# Mutating a minibinder against a PadR-family regulator

The surface covered by the binder combined aromatic side chains on the target's helices and strands with an arginine-rich loop. It belonged to the transcription regulator PadR N-terminal domain-containing protein from Actinoplanes nipponensis.

Target sequence: MPSVARITEPLLDVLEFLLKTDTSNMSAYGWMIAKDTGRSGPTVYGILDRLEQDCWIDSEWEQQEDPANNRPRRRMYRLTKRGRTEAFDLLSERRPHCVRKLIAAIQAGRQ

Starting minibinder, 63 residues: NQIKKFIKIYKKVAKKLGGNEEFDKDFIKFIADYKEILKEGNPEHIEQHIADFYSMLEYYLSQ

Structure prediction before any mutation:
């Protein structure tokens, strides 16, 4: 469980996004989470901080800046093994329709 | 001044895209979020949000 005393809709939104990116074996970035969930950046960053504190996600800074654009490094996020299990269990309880859709999408891609 | 830098780059990209309503809406929200993050004062969140500007640009320019 995250260190937050209560489970909120924004938390569930972020976890759903992270599970989707996890099934694609990709890292997530803060702006992509905010865009997909419709939540504010401050809300998303706060949730990500709490998930990292509880070891549900790992984060790291991108190792190389893009010299062509002089772009600063980005923070990348991925579910841990614990986070994957916990997020799946929580979403199965709180959003079972969404979990069924995720499972169906994974099964459809197995051909 | 950081906001002025965002606006300058946004205008160049918006012109390159030939007008994109979704990009415009995302930029407006991005600026509103940045102002809130500045009030919070968390240096890591500020750095993350500045970097995420370029994530938004890459999303729209990756065609």
């Amino acid at each position: 469980m995250p260190s937050v005393a209560r489970i909120t809709e924004p938390l569930l939104d972020v976890l759903e996004f992270l599970l989707k990116t996890d099934t694609s074996n990709m890292s997530a970035y803060g702006w992509m989470i905010a865009k997909d969930t419709g939540r504010s950046g401050p809300t998303v960053y706060g949730i990500l901080d709490r998930l990292e504190q509880d070891c549900w996600i790992d984060s790291e800074w991108e190792q190389q800046e893009d010299p062509a654009n002089n772009r600063p490094r980005r923070r990348m996020y991925r579910l841990t093994k614990r986070g994957r299990t916990e997020a799946f269990d929580l979403l199965s309880e709180r959003r079972p329709h969404c979990v069924r859709k995720l499972i169906a999408a994974i099964q459809a891609g197995r051909q | 001044n950081q906001i002025k830098k965002f606006i300058k780059i946004y205008k160049k990209v918006a012109k390159k895209l030939g007008g994109n309503e979704e990009f415009d809406k995302d930029f407006i929200k991005f600026i509103a979020d940045y102002k809130e993050i500045l009030k919070e004062g968390n240096p890591e969140h500020i750095e993350q949000h500045i970097a995420d500007f370029y994530s938004m640009l890459e999303y729209y320019l990756s065609q």

The binder's second helix lay against target W31, K35 and the stretch from R39 to Y45. Its third helix crossed target W31, Y45 and W61 and reached the loop from R71 to R74. All structures and binding effects described here were computed, and none was measured.

## 1. Position 59

Mutating Y to V at position 59 was predicted to weaken binding. The tyrosine, late in helix 3, had rested against target W31, M32 and K35, whereas valine reached only W31. Binder Y60 also lost its hydrogen bond to target K35, suggesting that the shorter side chain loosened this end of the helix.

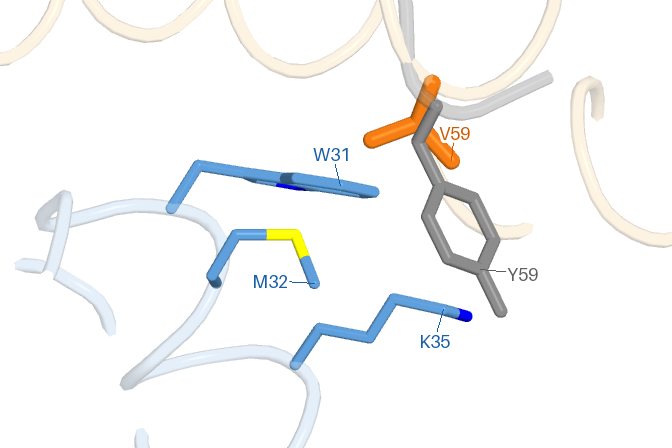
Y to V at position 59, with the old side chain gray, the new one orange, and target W31, M32 and K35 blue. These views use one predicted model apiece and draw its polar contacts as dashes; the discussion ignores those that don't recur across predictions.

## 2. Position 52

The calculation strongly disfavored D to F at position 52. In the middle of helix 3, the aspartate had hydrogen-bonded to target Y45 and the backbone of W31. Phenylalanine touched both but could make neither bond, and its ring probably crowded the site.

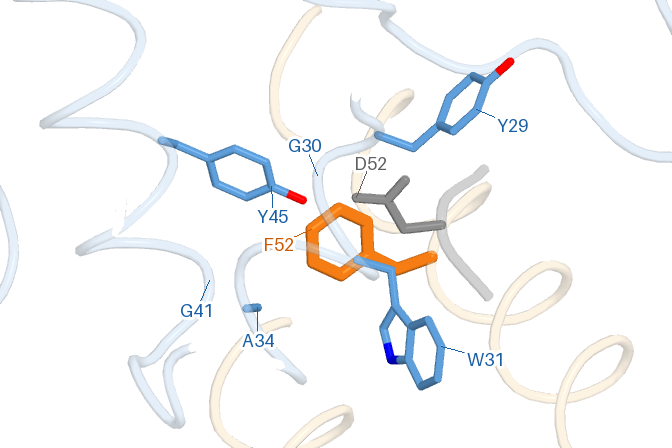
D to F at position 52, with target Y29, G30, W31, A34, G41 and Y45.

## 3. Positions 26 and 51

With D to N at position 26 and A to I at position 51, the modelled interface deteriorated. Isoleucine added contact with target W61, but binder E47 lost its own, and the neutral asparagine gave up a salt bridge to target K35. Either mutation could have been responsible.

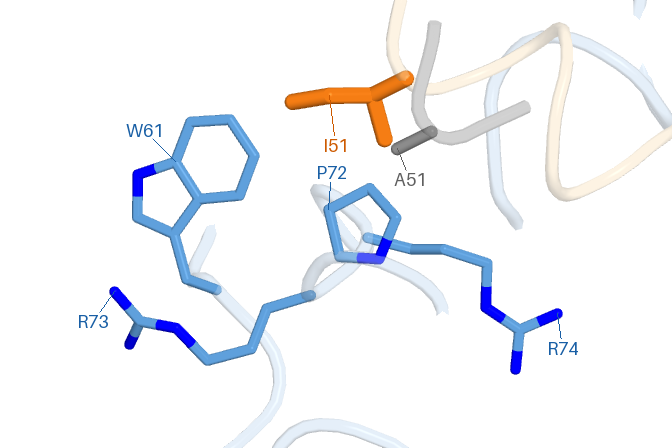
A to I at position 51, with target W61, P72, R73 and R74.

## 4. Position 37

Changing I to L at position 37 was predicted to strengthen binding, and this variant became the working design. Both isomers sat on helix 2 against target P42 and Y45, so the contacts did not explain the gain. Leucine, branching farther from the backbone, may have fitted those rings better.

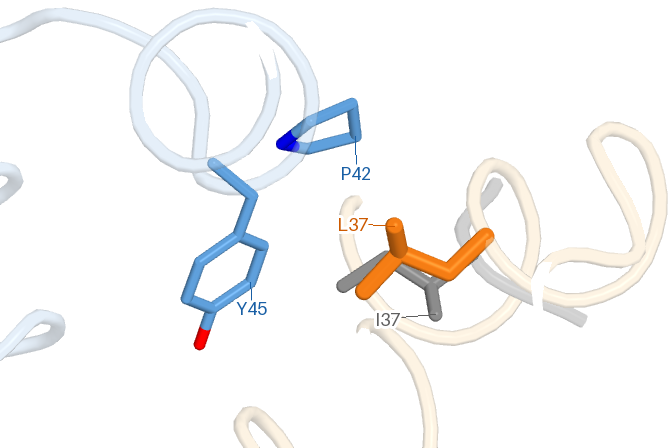
I to L at position 37, beside target P42 and Y45.

## 5. Positions 36 and 47

Together, E to W at position 36 and E to M at position 47 were predicted to be harmless but no help, and were not kept. Tryptophan still met target P42 and methionine still met target W61, so the more hydrophobic side chains found no new partners.

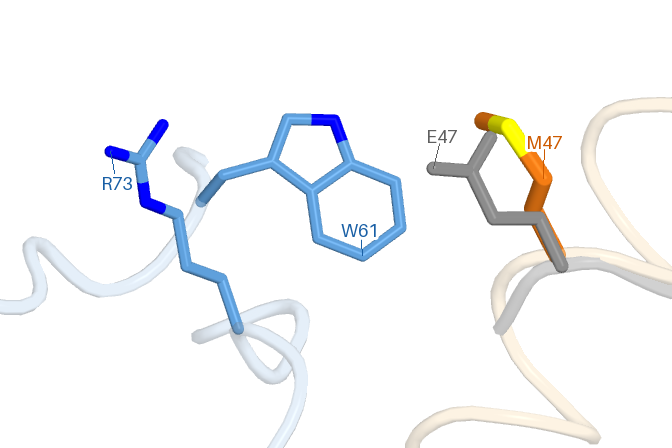
E to M at position 47, with target W61 and R73.

## 6. Positions 45 and 52

The pairing of H to R at position 45 with D to F at position 52 was predicted to be very harmful. Arginine exchanged a hydrogen bond to target D49 for a salt bridge, while phenylalanine again removed the aspartate's hydrogen bonds. Given variant 2, phenylalanine could account for the loss, leaving arginine's effect unknown.

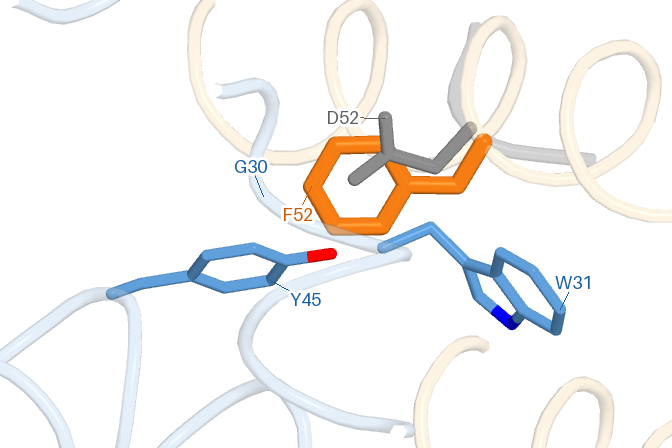
D to F at position 52, with target G30, W31 and Y45.

## 7. Positions 47 and 52

Predicted binding hardly moved with E to K at position 47 and D to A at position 52, so the working design stood. Lysine stayed against target W61 despite the reversed charge. Alanine touched only target W31 and also lacked the aspartate's hydrogen bonds, which pointed to bulk as phenylalanine's likelier problem.

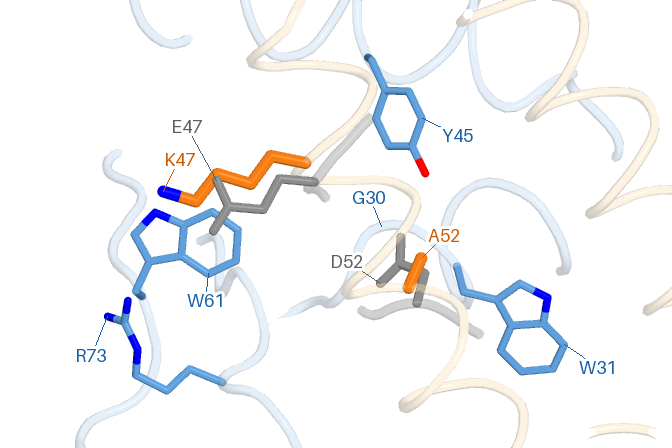
D to A at position 52 and E to K at position 47, with target G30, W31, Y45, W61 and R73.

## 8. Positions 37 and 47

The variant carrying L to V at position 37 and E to D at position 47 was disfavored by the calculation. Both side chains became shorter. Valine still touched target P42 and Y45, but aspartate fell away from target W61. Lost reach at either position was a plausible cause.

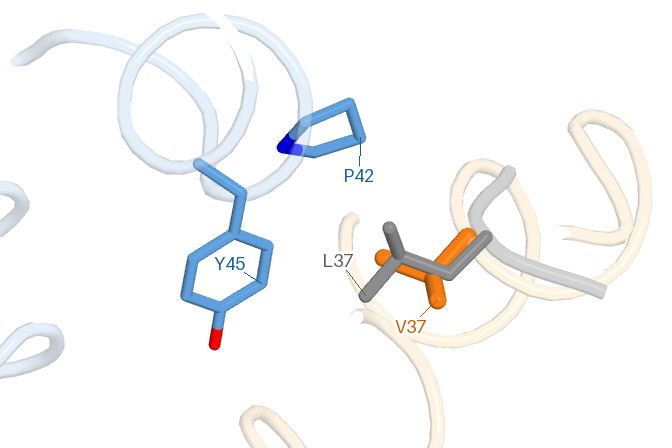
L to V at position 37, beside target P42 and Y45.

## 9. Positions 48 and 58

Combining Q to E at position 48 with E to Q at position 58 was predicted to be neutral, and neither was adopted. Binder E48 kept the hydrogen bond to target Y77 and added packing against it, while binder Q58 lost the salt bridges to target R71 and R74. A gain and a loss may have cancelled.

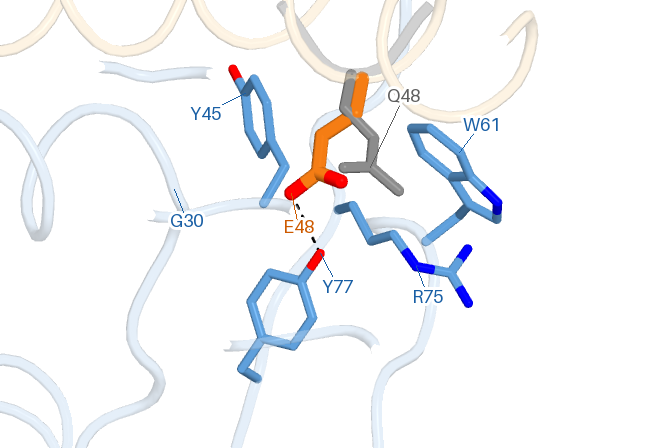
Q to E at position 48, with target G30, Y45, W61, R75 and Y77.

## 10. Positions 48 and 52

When Q to E at position 48 came with D to A at position 52, the modelled interface improved, and both entered the working design. Glutamate put a negative charge beside target R75, while alanine removed one from against target W31, where shedding water may have been costly. Binder A51 and S55 gained contacts with target P72 and Y29, respectively. Neither mutation was tested alone, so the credit belonged to the pair.

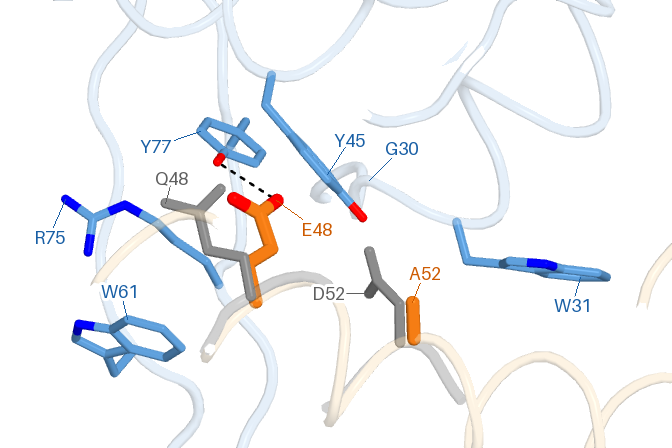
Q to E at position 48 and D to A at position 52, with target G30, W31, Y45, W61, R75 and Y77.

## 11. Positions 6 and 48

Making F to M at position 6 and E to Q at position 48 was predicted to be harmful. Glutamine kept the hydrogen bond to target Y77 but gave up the charge beside R75. Position 6, in helix 1, had no lasting target contact either way, so any effect there presumably came through the binder's fold.

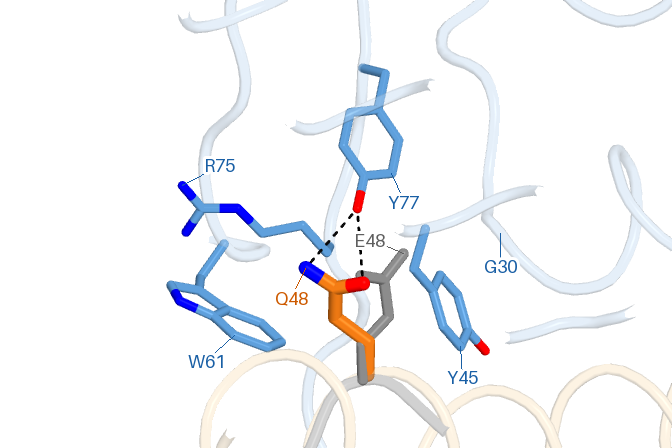
E to Q at position 48, with target G30, Y45, W61, R75 and Y77.

## 12. Positions 48 and 55

The calculation was indifferent to E to Q at position 48 plus S to D at position 55, and the pair was set aside. Aspartate formed salt bridges with target R71 and R74, while glutamine lost packing against target Y77. The new bridges may have offset a cost at position 48.

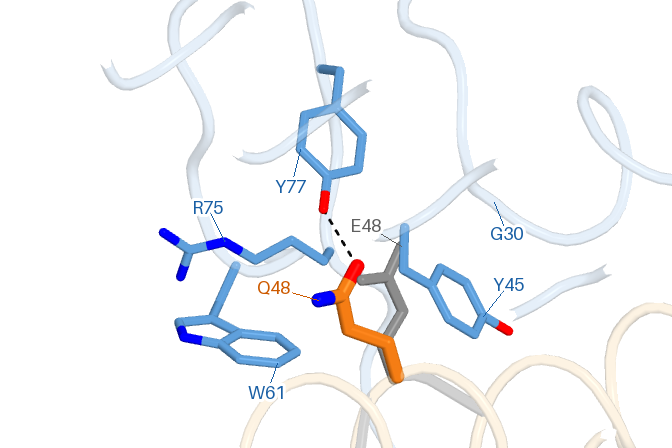
E to Q at position 48, among target G30, Y45, W61, R75 and Y77.

## 13. Positions 49 and 58

After H to I at position 49 and E to W at position 58, the modelled interface deteriorated sharply. Histidine had lain against target Y45 and hydrogen-bonded to it. Isoleucine did neither, and binder L37 and H45 lost that tyrosine too. Position 58 only grazed the target's loop before and after, making position 49 the likelier cause.

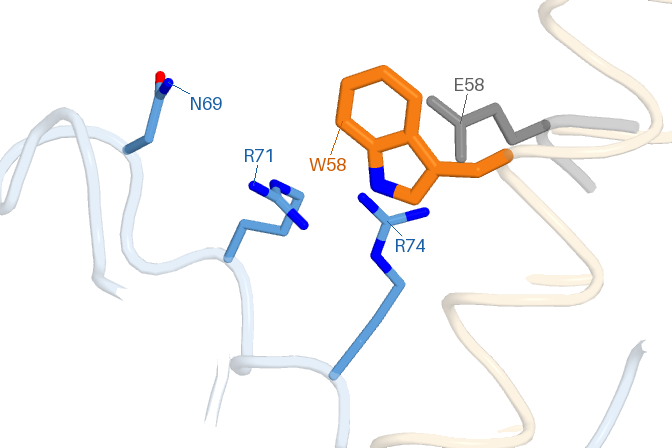
E to W at position 58, with target N69, R71 and R74.

## 14. Positions 26 and 55

Introducing D to W at position 26 and S to F at position 55 was predicted to weaken binding greatly. Tryptophan forfeited the salt bridge to target K35 and found no steady partner. Phenylalanine reached target R71 and R74, but binder Y54 and A51 lost their respective contacts with them, as though displaced by the ring.

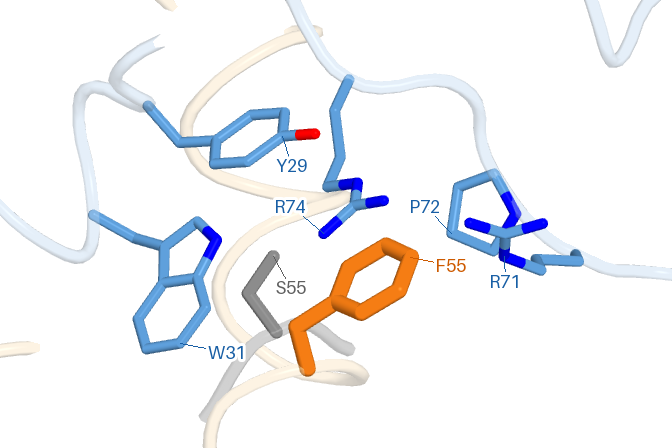
S to F at position 55, with target Y29, W31, R71, P72 and R74.

## 15. Position 54

On its own, Y to E at position 54 was strongly disfavored by the calculation. Tyrosine had covered target R71 and P72, while glutamate kept only P72 and made no salt bridge. Despite the loop's positive charge, this position seemed to need a broad packing surface.

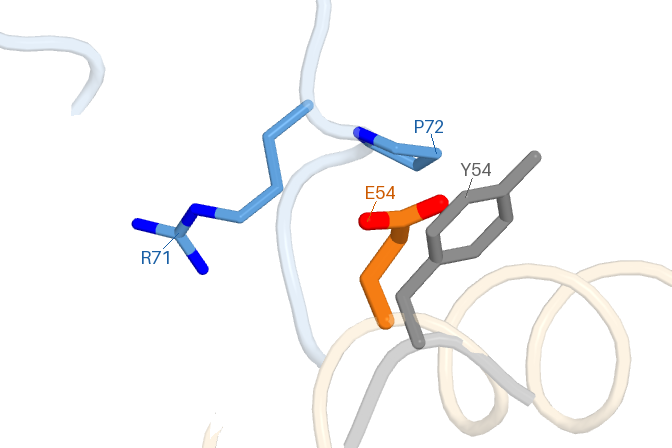
Y to E at position 54, beside target R71 and P72.

## 16. Positions 44 and 55

Jointly, E to T at position 44 and S to D at position 55 were predicted to be helpful, and both were carried forward. Threonine, early in helix 3, settled against target W61 and R75, where glutamate had made no stable contact. Aspartate again bridged to target R71 and R74, now with binder E48 retained. Either or both could have supplied the gain.

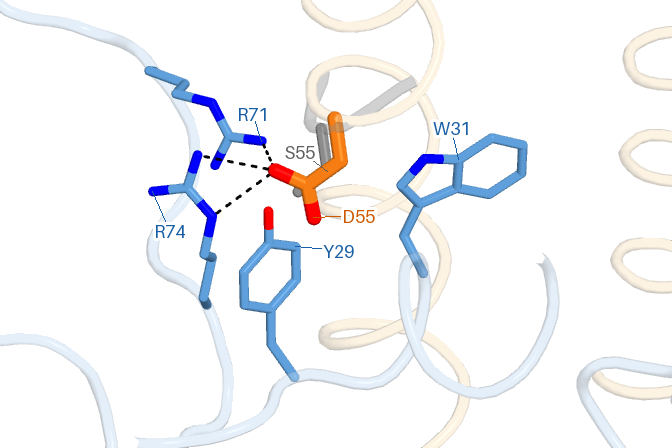
S to D at position 55, with target Y29, W31, R71 and R74.

## 17. Positions 49 and 59

Predicted binding weakened markedly with H to F at position 49 and Y to S at position 59. Phenylalanine, although aromatic, kept none of histidine's hold on target Y45, and serine no longer reached target K35. Both positions had featured in earlier losses, and both may have contributed.

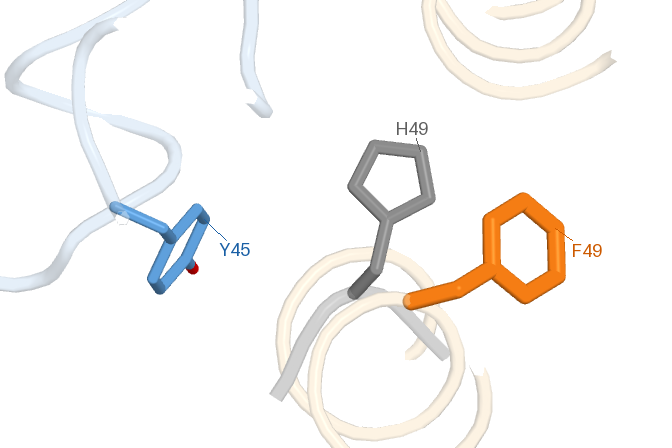
H to F at position 49, with target Y45.

## 18. Positions 48 and 56

The mutations E to Q at position 48 and M to L at position 56 were together predicted to be harmless, though they were not retained. Leucine met target W31 as methionine had. Glutamine preserved the hydrogen bond to target Y77, suggesting that the charge was dispensable in this setting.

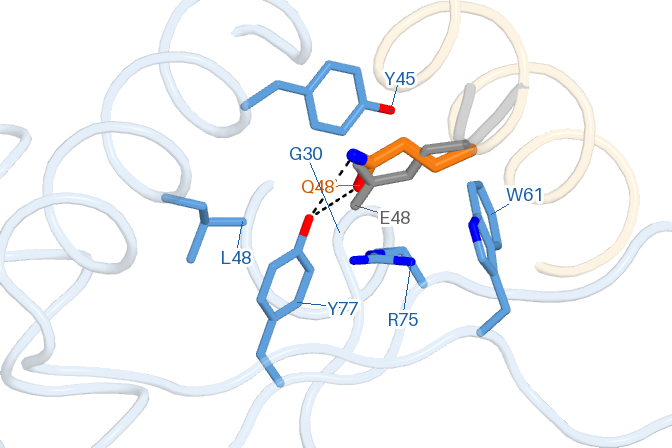
E to Q at position 48, with target G30, Y45, L48, W61, R75 and Y77.

## 19. Positions 44 and 55

With T to S at position 44 and D to L at position 55, the modelled interface neither improved nor deteriorated, leaving the working design in place. Serine traded packing for a hydrogen bond to target R75. Leucine lost the salt bridges but still lay against target Y29, W31 and R74, so nonpolar contact may have compensated.

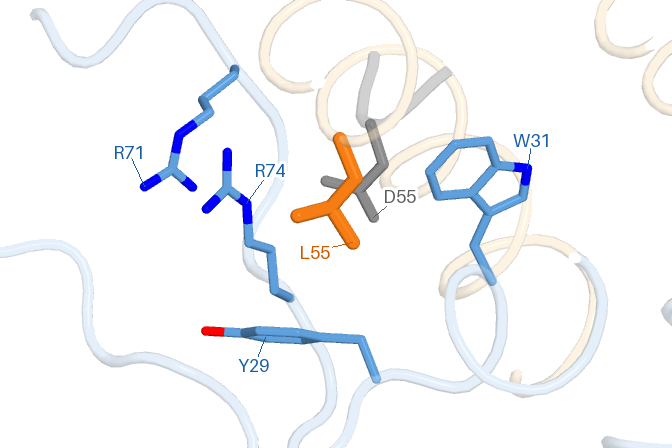
D to L at position 55, with target Y29, W31, R71 and R74.

## What the predictions favor

Variant 16 was the best overall, predicted to bind far better than the start. It carried binder L37, T44, E48, A52 and D55.

Final sequence: NQIKKFIKIYKKVAKKLGGNEEFDKDFIKFIADYKELLKEGNPTHIEEHIAAFYDMLEYYLSQ

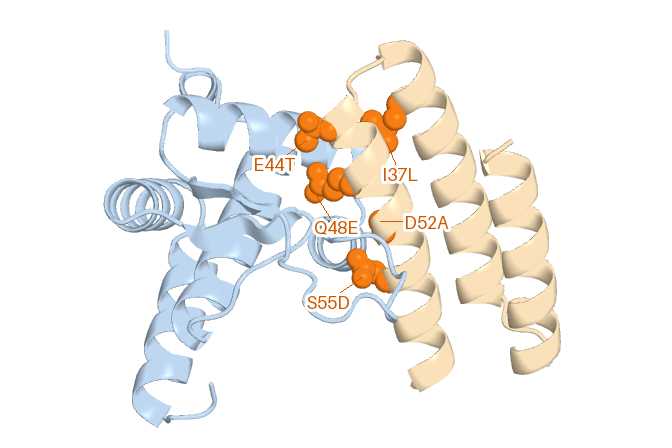
The final complex, with the target pale blue, the binder pale orange and side chains differing from the start as orange spheres.

Around target Y45, the predictions favored leucine at binder position 37 and a hydrogen-bonding histidine at 49, although the histidine was only ever replaced alongside another mutation. Against target W31, they favored a small residue at binder position 52, best as alanine paired with glutamate at 48 near target R75.

Along the target's arginine loop, they favored tyrosine at binder position 54, and aspartate at 55 combined with threonine at 44 on the nearby strands, though leucine and serine together did about as well. Near target K35, they supported keeping binder Y59 and, less directly, D26.

The clearest things to avoid were a bulky ring at binder position 52, glutamate at 54 and a short side chain at 59. Paired mutations also cast doubt on large aromatics at 26 and 55.